Student: What stands out at this site on the bleomycin resistance protein from a Poribacteria bacterium is a loop phenylalanine, lying among other aromatic residues. The binder is an 88-residue minibinder.

Target sequence: MKLSEKWSGWIPILKAADATRSTAFYCEILGFTKDWEHRFQEGWPLYVSVSRGSLTLHLSEHEGDQAGQVSLFVRVDNVDAVYTEFVSKGLVTETPPKDQDYGVREFHFRDPDGHLLRFGERLANYDETRTP

Starting binder: QRTVEETLSPRFFRRLLRRLRRLRARGGLESSFLRHALESLEKSGGVLTIDVAADGADADSPASRRRAQRKAREFVDIIAAKIEAAPN

Backbone model:
Amino acid sequence: MKLSEKWSGWIPILKAADATRSTAFYCEILGFTKDWEHRFQEGWPLYVSVSRGSLTLHLSEHEGDQAGQVSLFVRVDNVDAVYTEFVSKGLVTETPPKDQDYGVREFHFRDPDGHLLRFGERLANYDETRTP
Amino acid sequence: QRTVEETLSPRFFRRLLRRLRRLRARGGLESSFLRHALESLEKSGGVLTIDVAADGADADSPASRRRAQRKAREFVDIIAAKIEAAPN
């Protein structure tokens, strides 16, 4: 058991070619909420914070100090329910949840800038003998 | 939506400006974030303006206003972190 170490969590900063479009994707399809946005001057790059539950992401139009595309894995309790929600809100993907050999049921898709988002649920009965 | 102004302390503002100006003098402001931060801080004298999402029906409460200020402070911390991470 790890003693109290108060890390506040990660905040990935994702490159967004159009942060308004990306904000719409995360909020309208993935159920995030926009927290705040900032532009140093009208017409300059936009920077946005979005969150859902304990997850916070930043979407930045700024250049020069972000790497390319990233891959993010989100552990969820019910991956099929999450998938159904996203598709009902307009997610376009051909990768429904599937059981993987490493004990996770997951699906994935790319956001408007090609960042890979993976959602997965740990499989519960990996070695359980079922005796009705 | 609520617009929040954050005013940097004079000591902190001068430190950030000096570091950003030193980077500019060395041709080190390749990041659009840092270039725009320098221009904005020079123009405003240390004031930053952030647009914070409203809290719906309770948007005018003192608690809602304090939450908006805390969210705006998050961006100030990002500016500081990016400036401190830049090469000397």
């Amino acid at each position: 058991m790890k003693l109290s170490e108060k890390w506040s969590g990660w905040i990935p900063i994702l490159k967004a070619a159009d942060a308004t479009r990306s904000t719409a994707f995360y909020c309208e399809i993935l159920g995030f909420t926009k927290d705040w946005e900032h532009r140093f001057q009208e017409g300059w790059p936009l920077y946005v914070s979005v969150s859902r539950g304990s997850l916070t992401l930043h979407l930045s139009e700024h250049e020069g100090d972000q790497a390319g595309q990233v891959s993010l894995f989100v552990r969820v309790d019910n991956v099929d329910a999450v998938y159904t929600e996203f598709v009902s809100k307009g997610l376009v993907t051909e990768t429904p949840p599937k059981d993987q050999d490493y004990g996770v049921r997951e699906f994935h898709f790319r956001d408007p800038d090609g960042h890979l988002l993976r959602f997965g649920e740990r499989l519960a009965n990996y070695d359980e003998t079922r005796t009705p | 939506q609520r617009t929040v102004e954050e005013t940097l302390s004079p000591r902190f503002f001068r430190r950030l400006l000096r570091r950003l100006r030193r980077l500019r003098a060395r041709g080190g402001l390749e990041s659009s974030f840092l270039r725009h931060a320098l221009e904005s801080l020079e123009k405003s004298g240390g004031v930053l303006t952030i647009d914070v999402a409203a809290d719906g029906a309770d948007a005018d409460s003192p608690a809602s206003r304090r939450r908006a200020q805390r969210k705006a402070r998050e961006f100030v911390d990002i500016i500081a972190a990016k400036i401190e991470a830049a090469p000397n």

How do they meet?

Tutor: That phenylalanine is the target's F40, and the binder's second and third helices both rest on it. The third also covers target W36, while the binder's second strand pairs with the target strand around E37. The structures and binding effects here are all computed, not measured, and may be mistaken.

Student: Would S32D+V52R+F75K be expected to improve the binder?

Tutor: Probably not; it looks far worse. Binder S32 hydrogen-bonds to target H62 and E63, V52 grazes target D35 and W36, and F75 lies against target W36, H38 and F40. The variant has no reliable pose to compare. Putting a charge among those rings is plausibly costly, but any of the substitutions could be responsible.

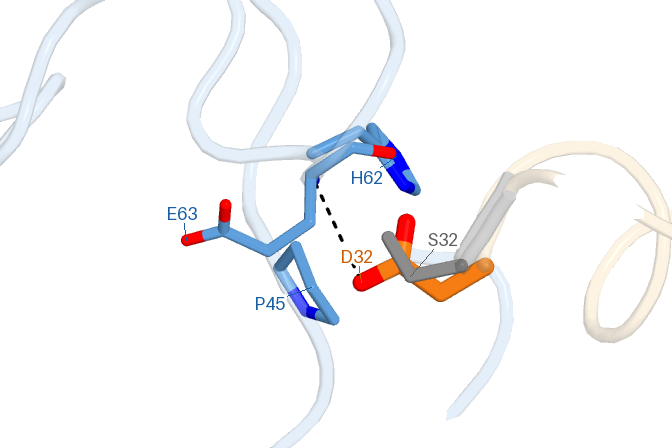
S32D near target P45, H62 and E63, with the old side chain gray, the new one orange and target residues blue. Dashes in these pictures mark polar contacts in a single prediction; the description keeps to bonds found in a majority of the models.

Student: With F75Y, is the binder predicted to attach better?

Tutor: No, less well. On the third helix, tyrosine keeps target W36 and H38, hydrogen-bonds to the latter and reaches Y47, but leaves F40. Binder F33 also loses target Y47, and binder E74 its bond to target W36. The hydroxyl seems to disturb the aromatic packing more than its new bond repays.

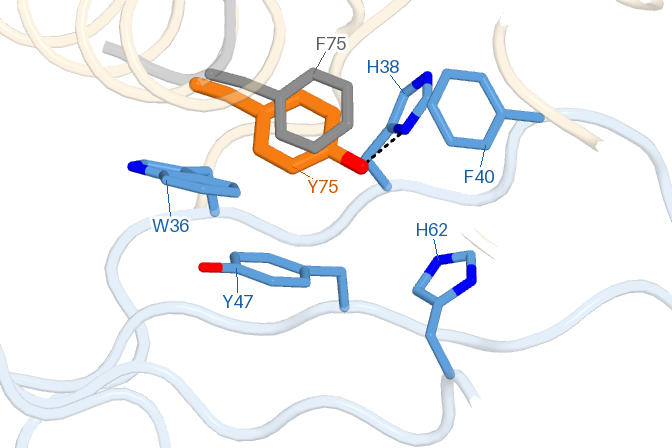
F75Y with target W36, H38, F40, Y47 and H62.

Student: How does A53P alter predicted recognition of the target?

Tutor: Recognition improves, and this becomes the running best. In the loop after the binder's second strand, alanine makes a backbone hydrogen bond with target D35. Proline gives that up and leans on target K34. Its ring may stiffen the loop, since the contacts alone offer no clear explanation.

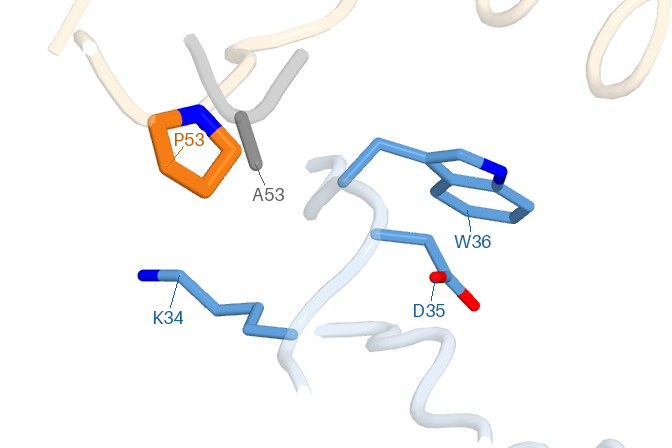
A53P with target K34, D35 and W36.

Student: Claim: adding E74Q gives a better predicted binder than the running best. Agree or disagree?

Tutor: Disagree; it's about equal. In this model, either side chain on the third helix only brushes target W36, so removing the charge apparently matters little. E74 stays.

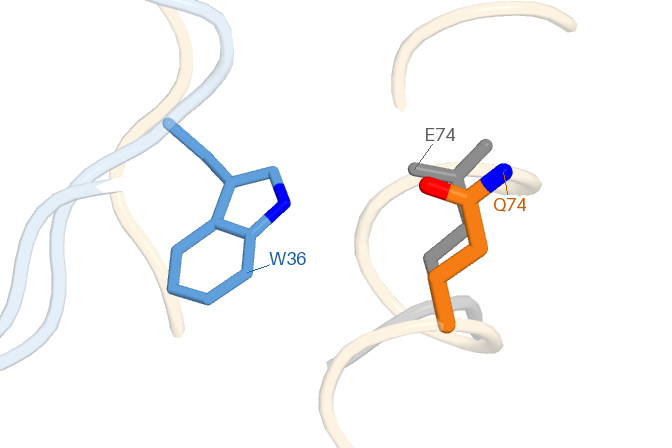
E74Q beside target W36.

Student: Would S32D+F33S+H36M be a gain or a loss for modelled binding?

Tutor: A large loss. All sit on the binder's second helix. Aspartate keeps serine's hydrogen bonds but brings its charge near target D65. Serine at 33 bonds to that D65, yet abandons phenylalanine's packing on target F40 and Y47. Methionine keeps histidine's partners, target F40, W44 and P45. Repulsion and lost packing are both plausible causes.

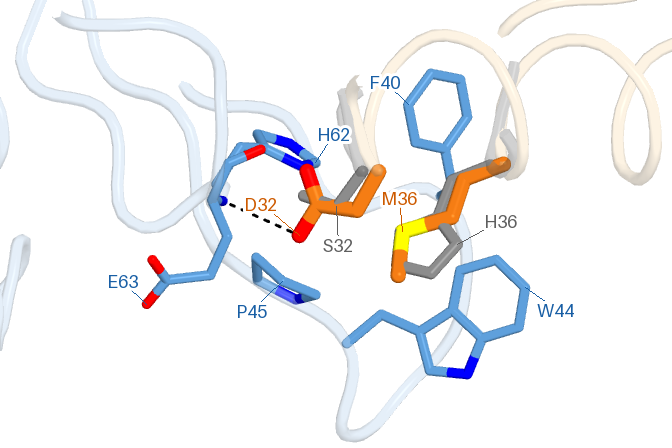
S32D and H36M with target F40, W44, P45, H62 and E63.

Student: Would T49S count as affinity-maturing?

Tutor: No, predicted affinity stays flat, and T49 remains. This residue on the binder's second strand bonds to target H38 through its backbone, which serine does equally well without threonine's methyl group.

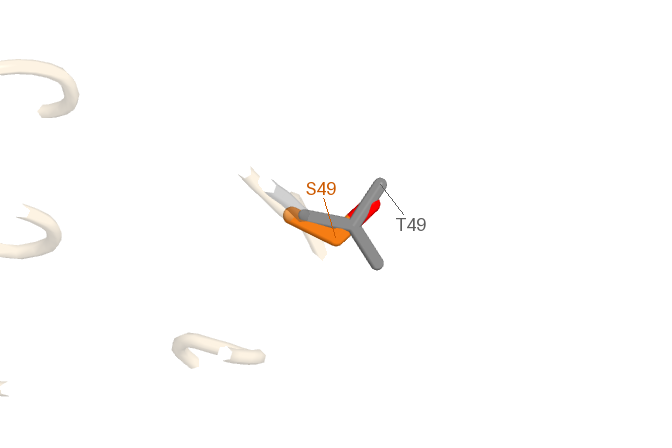
T49S, with no target residue close enough to be drawn.

Student: Would E30L+A37M+I50V make for a better binder in the model?

Tutor: Probably not; it looks worse. Binder loop position 30 hardly reaches target E63 and G64 either way. Methionine at 37 still meets target F40, but binder I79 loses that ring, perhaps crowded out. Valine on the second strand keeps target W36 and loses H38. The individual effects cannot be separated.

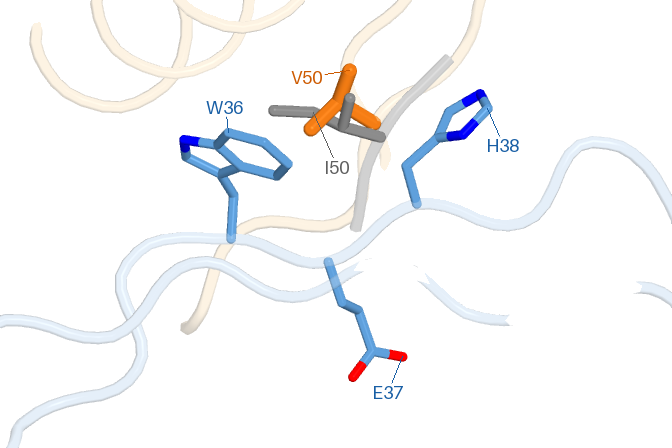
I50V with target W36, E37 and H38.

Student: After I79L, should the binder attach better?

Tutor: Yes, it is predicted to, and leucine joins the running best. Both isomers touch target F40 from the third helix. With leucine, binder F75 picks up F40, and binder K71 and E74 engage target W36, although binder I50 and I78 each give up some packing. Branching farther from the backbone may let the helix settle more comfortably.

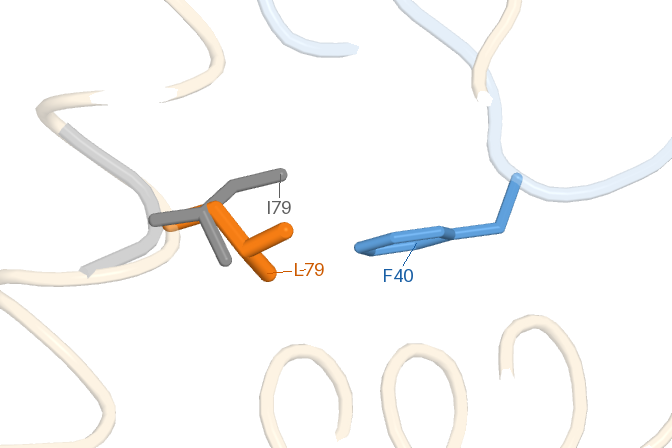
I79L against target F40.

Student: How does E74Q affect modelled recognition in this background?

Tutor: Recognition is about unchanged, so E74 stays. Binder glutamate now packs against target W36 and hydrogen-bonds to it, and glutamine does likewise. Both can accept a hydrogen bond, which suggests the charge is dispensable.

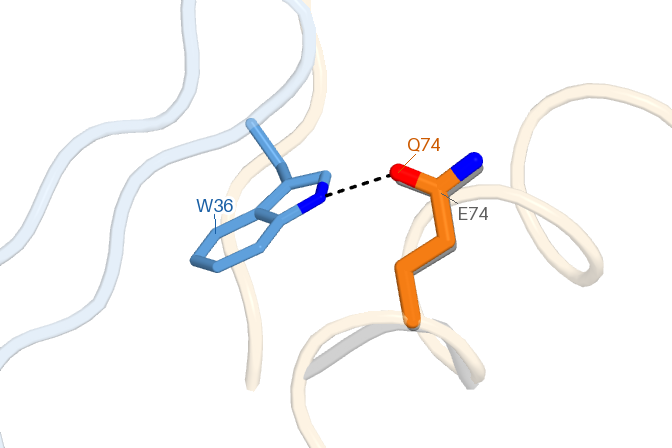
E74Q with target W36.

Student: Claim: V52Y is predicted to bind better than the running best. Agree?

Tutor: Disagree; it comes out worse. Valine on the second strand only skims target D35 and W36. Tyrosine packs on W36, while neighbouring binder P53 loses target D35. The bulk may unsettle the end of the strand, so added contact is no guarantee of benefit.

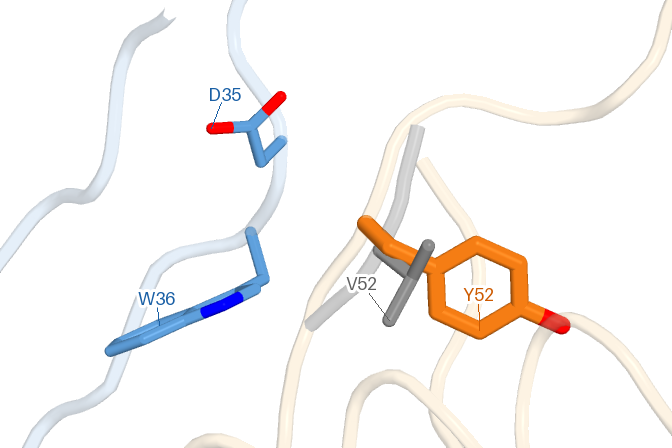
V52Y with target D35 and W36.

Student: Is R11E+H36E+P53A a predicted gain or loss?

Tutor: A loss. Position 11, on the binder's first helix, has no lasting target contact either way. Glutamate at 36 keeps histidine's partners, but places a charge against nonpolar target F40, W44 and P45. Alanine undoes the earlier helpful proline, recovering the backbone bond to target D35 and leaving K34. Either of those last two could contribute.

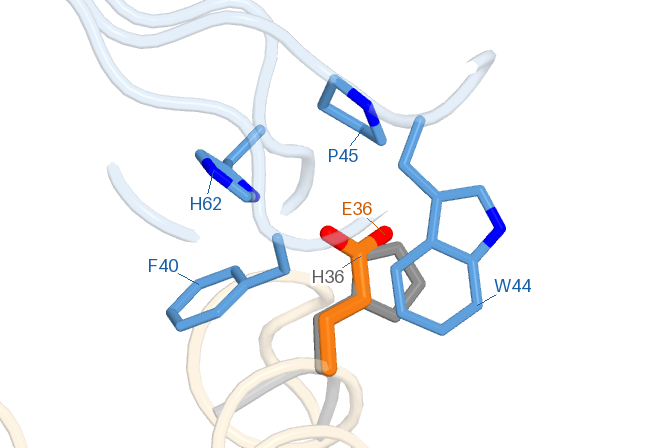
H36E with target F40, W44, P45 and H62.

Student: Would G28R+D51K+I78V be expected to mature affinity?

Tutor: Yes, predicted affinity rises, and all three enter the running best. Binder loop position 28 stays clear of the target. Lysine at 51 preserves the backbone pairing with target E37 and packs against it, removing a like-charge encounter. Valine on the third helix keeps target Y47 and trades H58 for W36. Charge relief is an attractive explanation, but no substitution is isolated here.

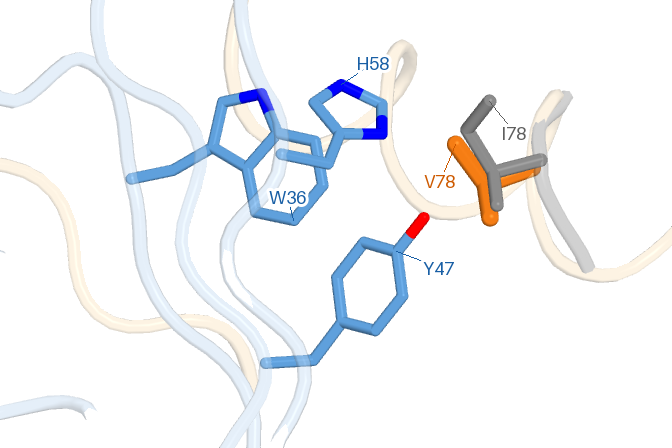
I78V with target W36, Y47 and H58.

Student: Would E39L improve predicted binding?

Tutor: Probably not; it looks unchanged, and E39 is kept. Glutamate and leucine both lie against target W44 from the second helix. Glutamate's carbon stem may already supply what that ring needs.

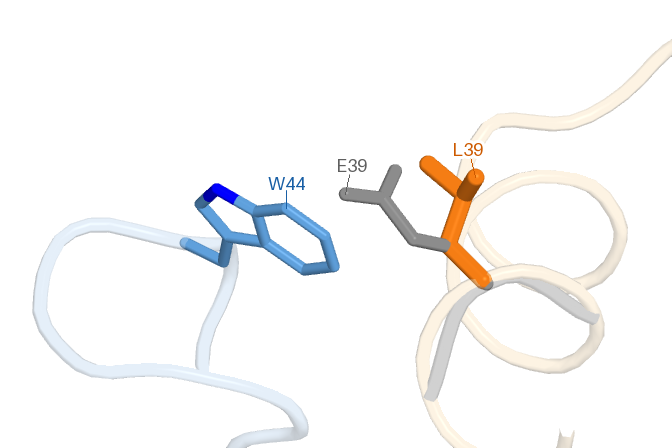
E39L beside target W44.

Student: With F33M+K51D+P53A, does the modelled binder attach better?

Tutor: No, about as before, so the running best stands. Methionine keeps target Y47 and H62 but loses F40. Aspartate again puts like charges together at target E37, and alanine swaps target K34 for D35. Effects may cancel, but the result cautions against calling binder F33, K51 or P53 indispensable.

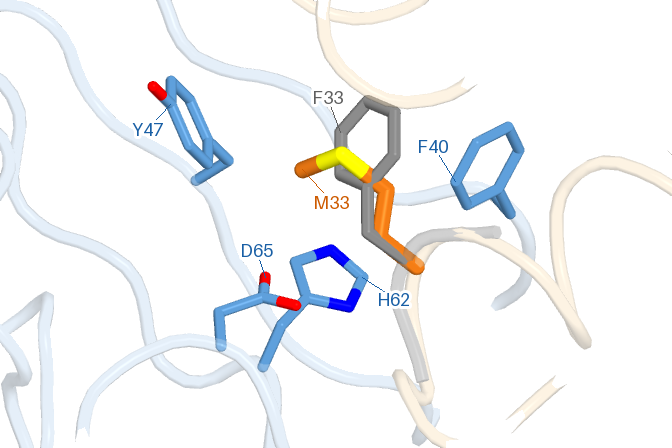
F33M with target F40, Y47, H62 and D65.

Student: What does V52M+P53V+K82Q do to predicted recognition?

Tutor: Recognition worsens. Methionine packs on target W36, as tyrosine did, while valine at 53 loses proline's contact with target K34. On the third helix, glutamine gives up lysine's salt bridge to target D65 and its packing on Y47. That lost charge pair is a reasonable suspect, though the other substitutions may share the cost.

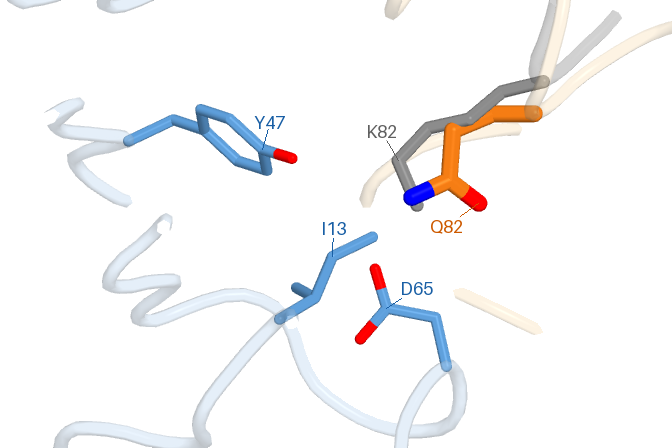
K82Q with target I13, Y47 and D65.

Student: Claim: L79Q beats the running best in predicted binding. Agree?

Tutor: Disagree; it looks far worse. Leucine rests on target F40, whereas glutamine leaves it for Y47. Binder F33 also loses target Y47, and binder E74 its packing on target W36. Given that isoleucine also holds F40, this position appears to need a nonpolar side chain, an amide being expensive to bury.

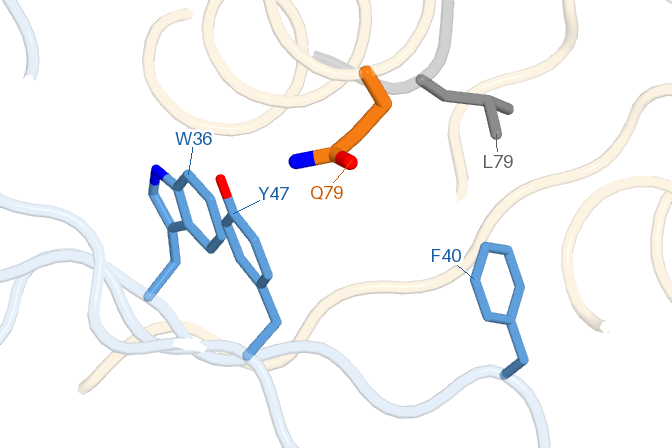
L79Q with target W36, F40 and Y47.

Student: Would A37D be a gain or a loss in the predictions?

Tutor: A large loss. Alanine on the second helix sits against target F40. Aspartate hydrogen-bonds to target H62 instead, the pose shifts, and binder S32 loses its own bond to H62. Other binder residues move onto F40, but a carboxylate seems ill suited to this snug, nonpolar spot.

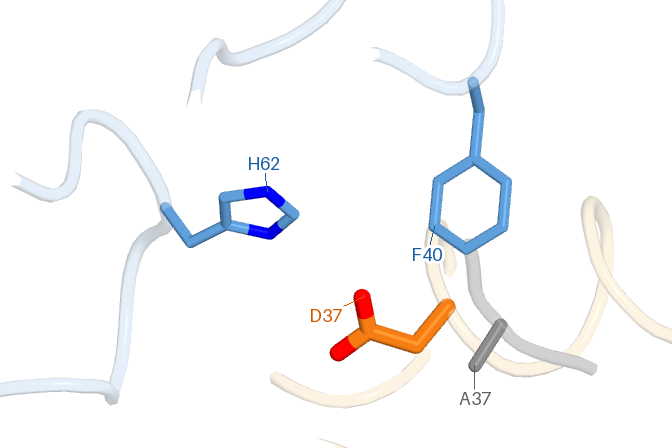
A37D with target F40 and H62.

Student: Would S32P be considered affinity-maturing?

Tutor: No, it erodes predicted affinity. Serine, at the start of the second helix, hydrogen-bonds to target H62 and the E63 backbone. Proline, lacking both a hydroxyl and a backbone NH, merely touches E63. Binder F33 also loses its backbone bond to target H62, so the local network probably comes undone.

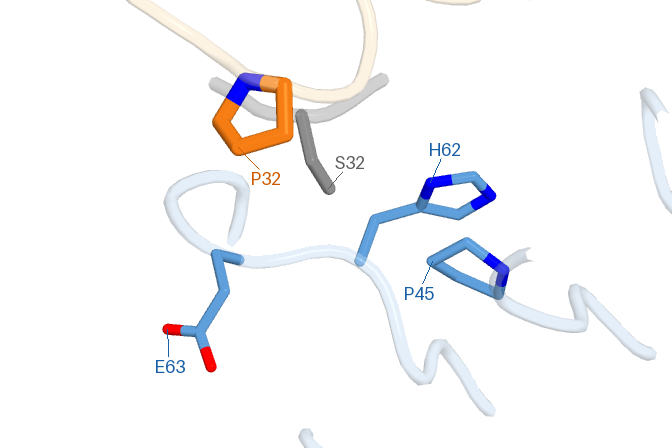
S32P with target P45, H62 and E63.

Student: Which design is best overall?

Tutor: The one carrying G28R+D51K+A53P+I78V+I79L. It is predicted to bind far better than the start, with a confidently modelled interface.

Final binder: QRTVEETLSPRFFRRLLRRLRRLRARGRLESSFLRHALESLEKSGGVLTIKVPADGADADSPASRRRAQRKAREFVDVLAAKIEAAPN

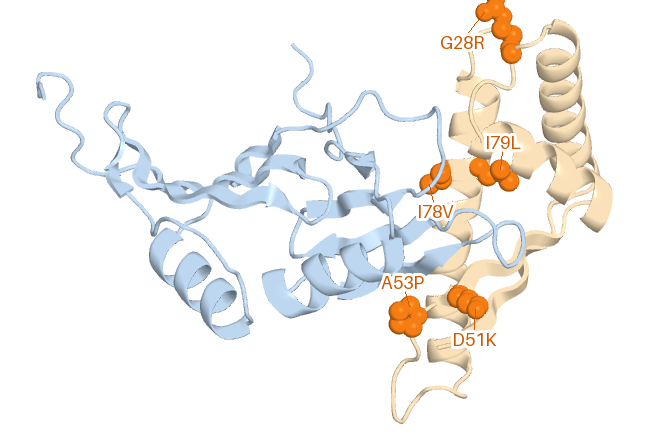
The final complex, target pale blue and binder pale orange, with side chains that differ from the start as orange spheres.

Student: So what does this target want from a binder?

Tutor: The predictions favor a nonpolar cover for target F40, W36 and Y47. On the binder, that means phenylalanine over tyrosine at 75, leucine over isoleucine at 79, a small alanine at 37, and aliphatic residues at 50 and 78. Phenylalanine suits 33, though methionine is tolerated in one combination, and histidine at 36 covers target W44 and P45.

Around that core, they favor binder S32 bonding to target H62 and E63, and backbone pairing with target E37. Proline at 53 helps on its own, while the case for lysines at 51 and 82, facing target E37 and D65, rests on combined variants. Binder positions 39, 49 and 74 accept the alternatives tried. Avoid polar or charged side chains at 37 and 79, bulk at 52, and proline at 32.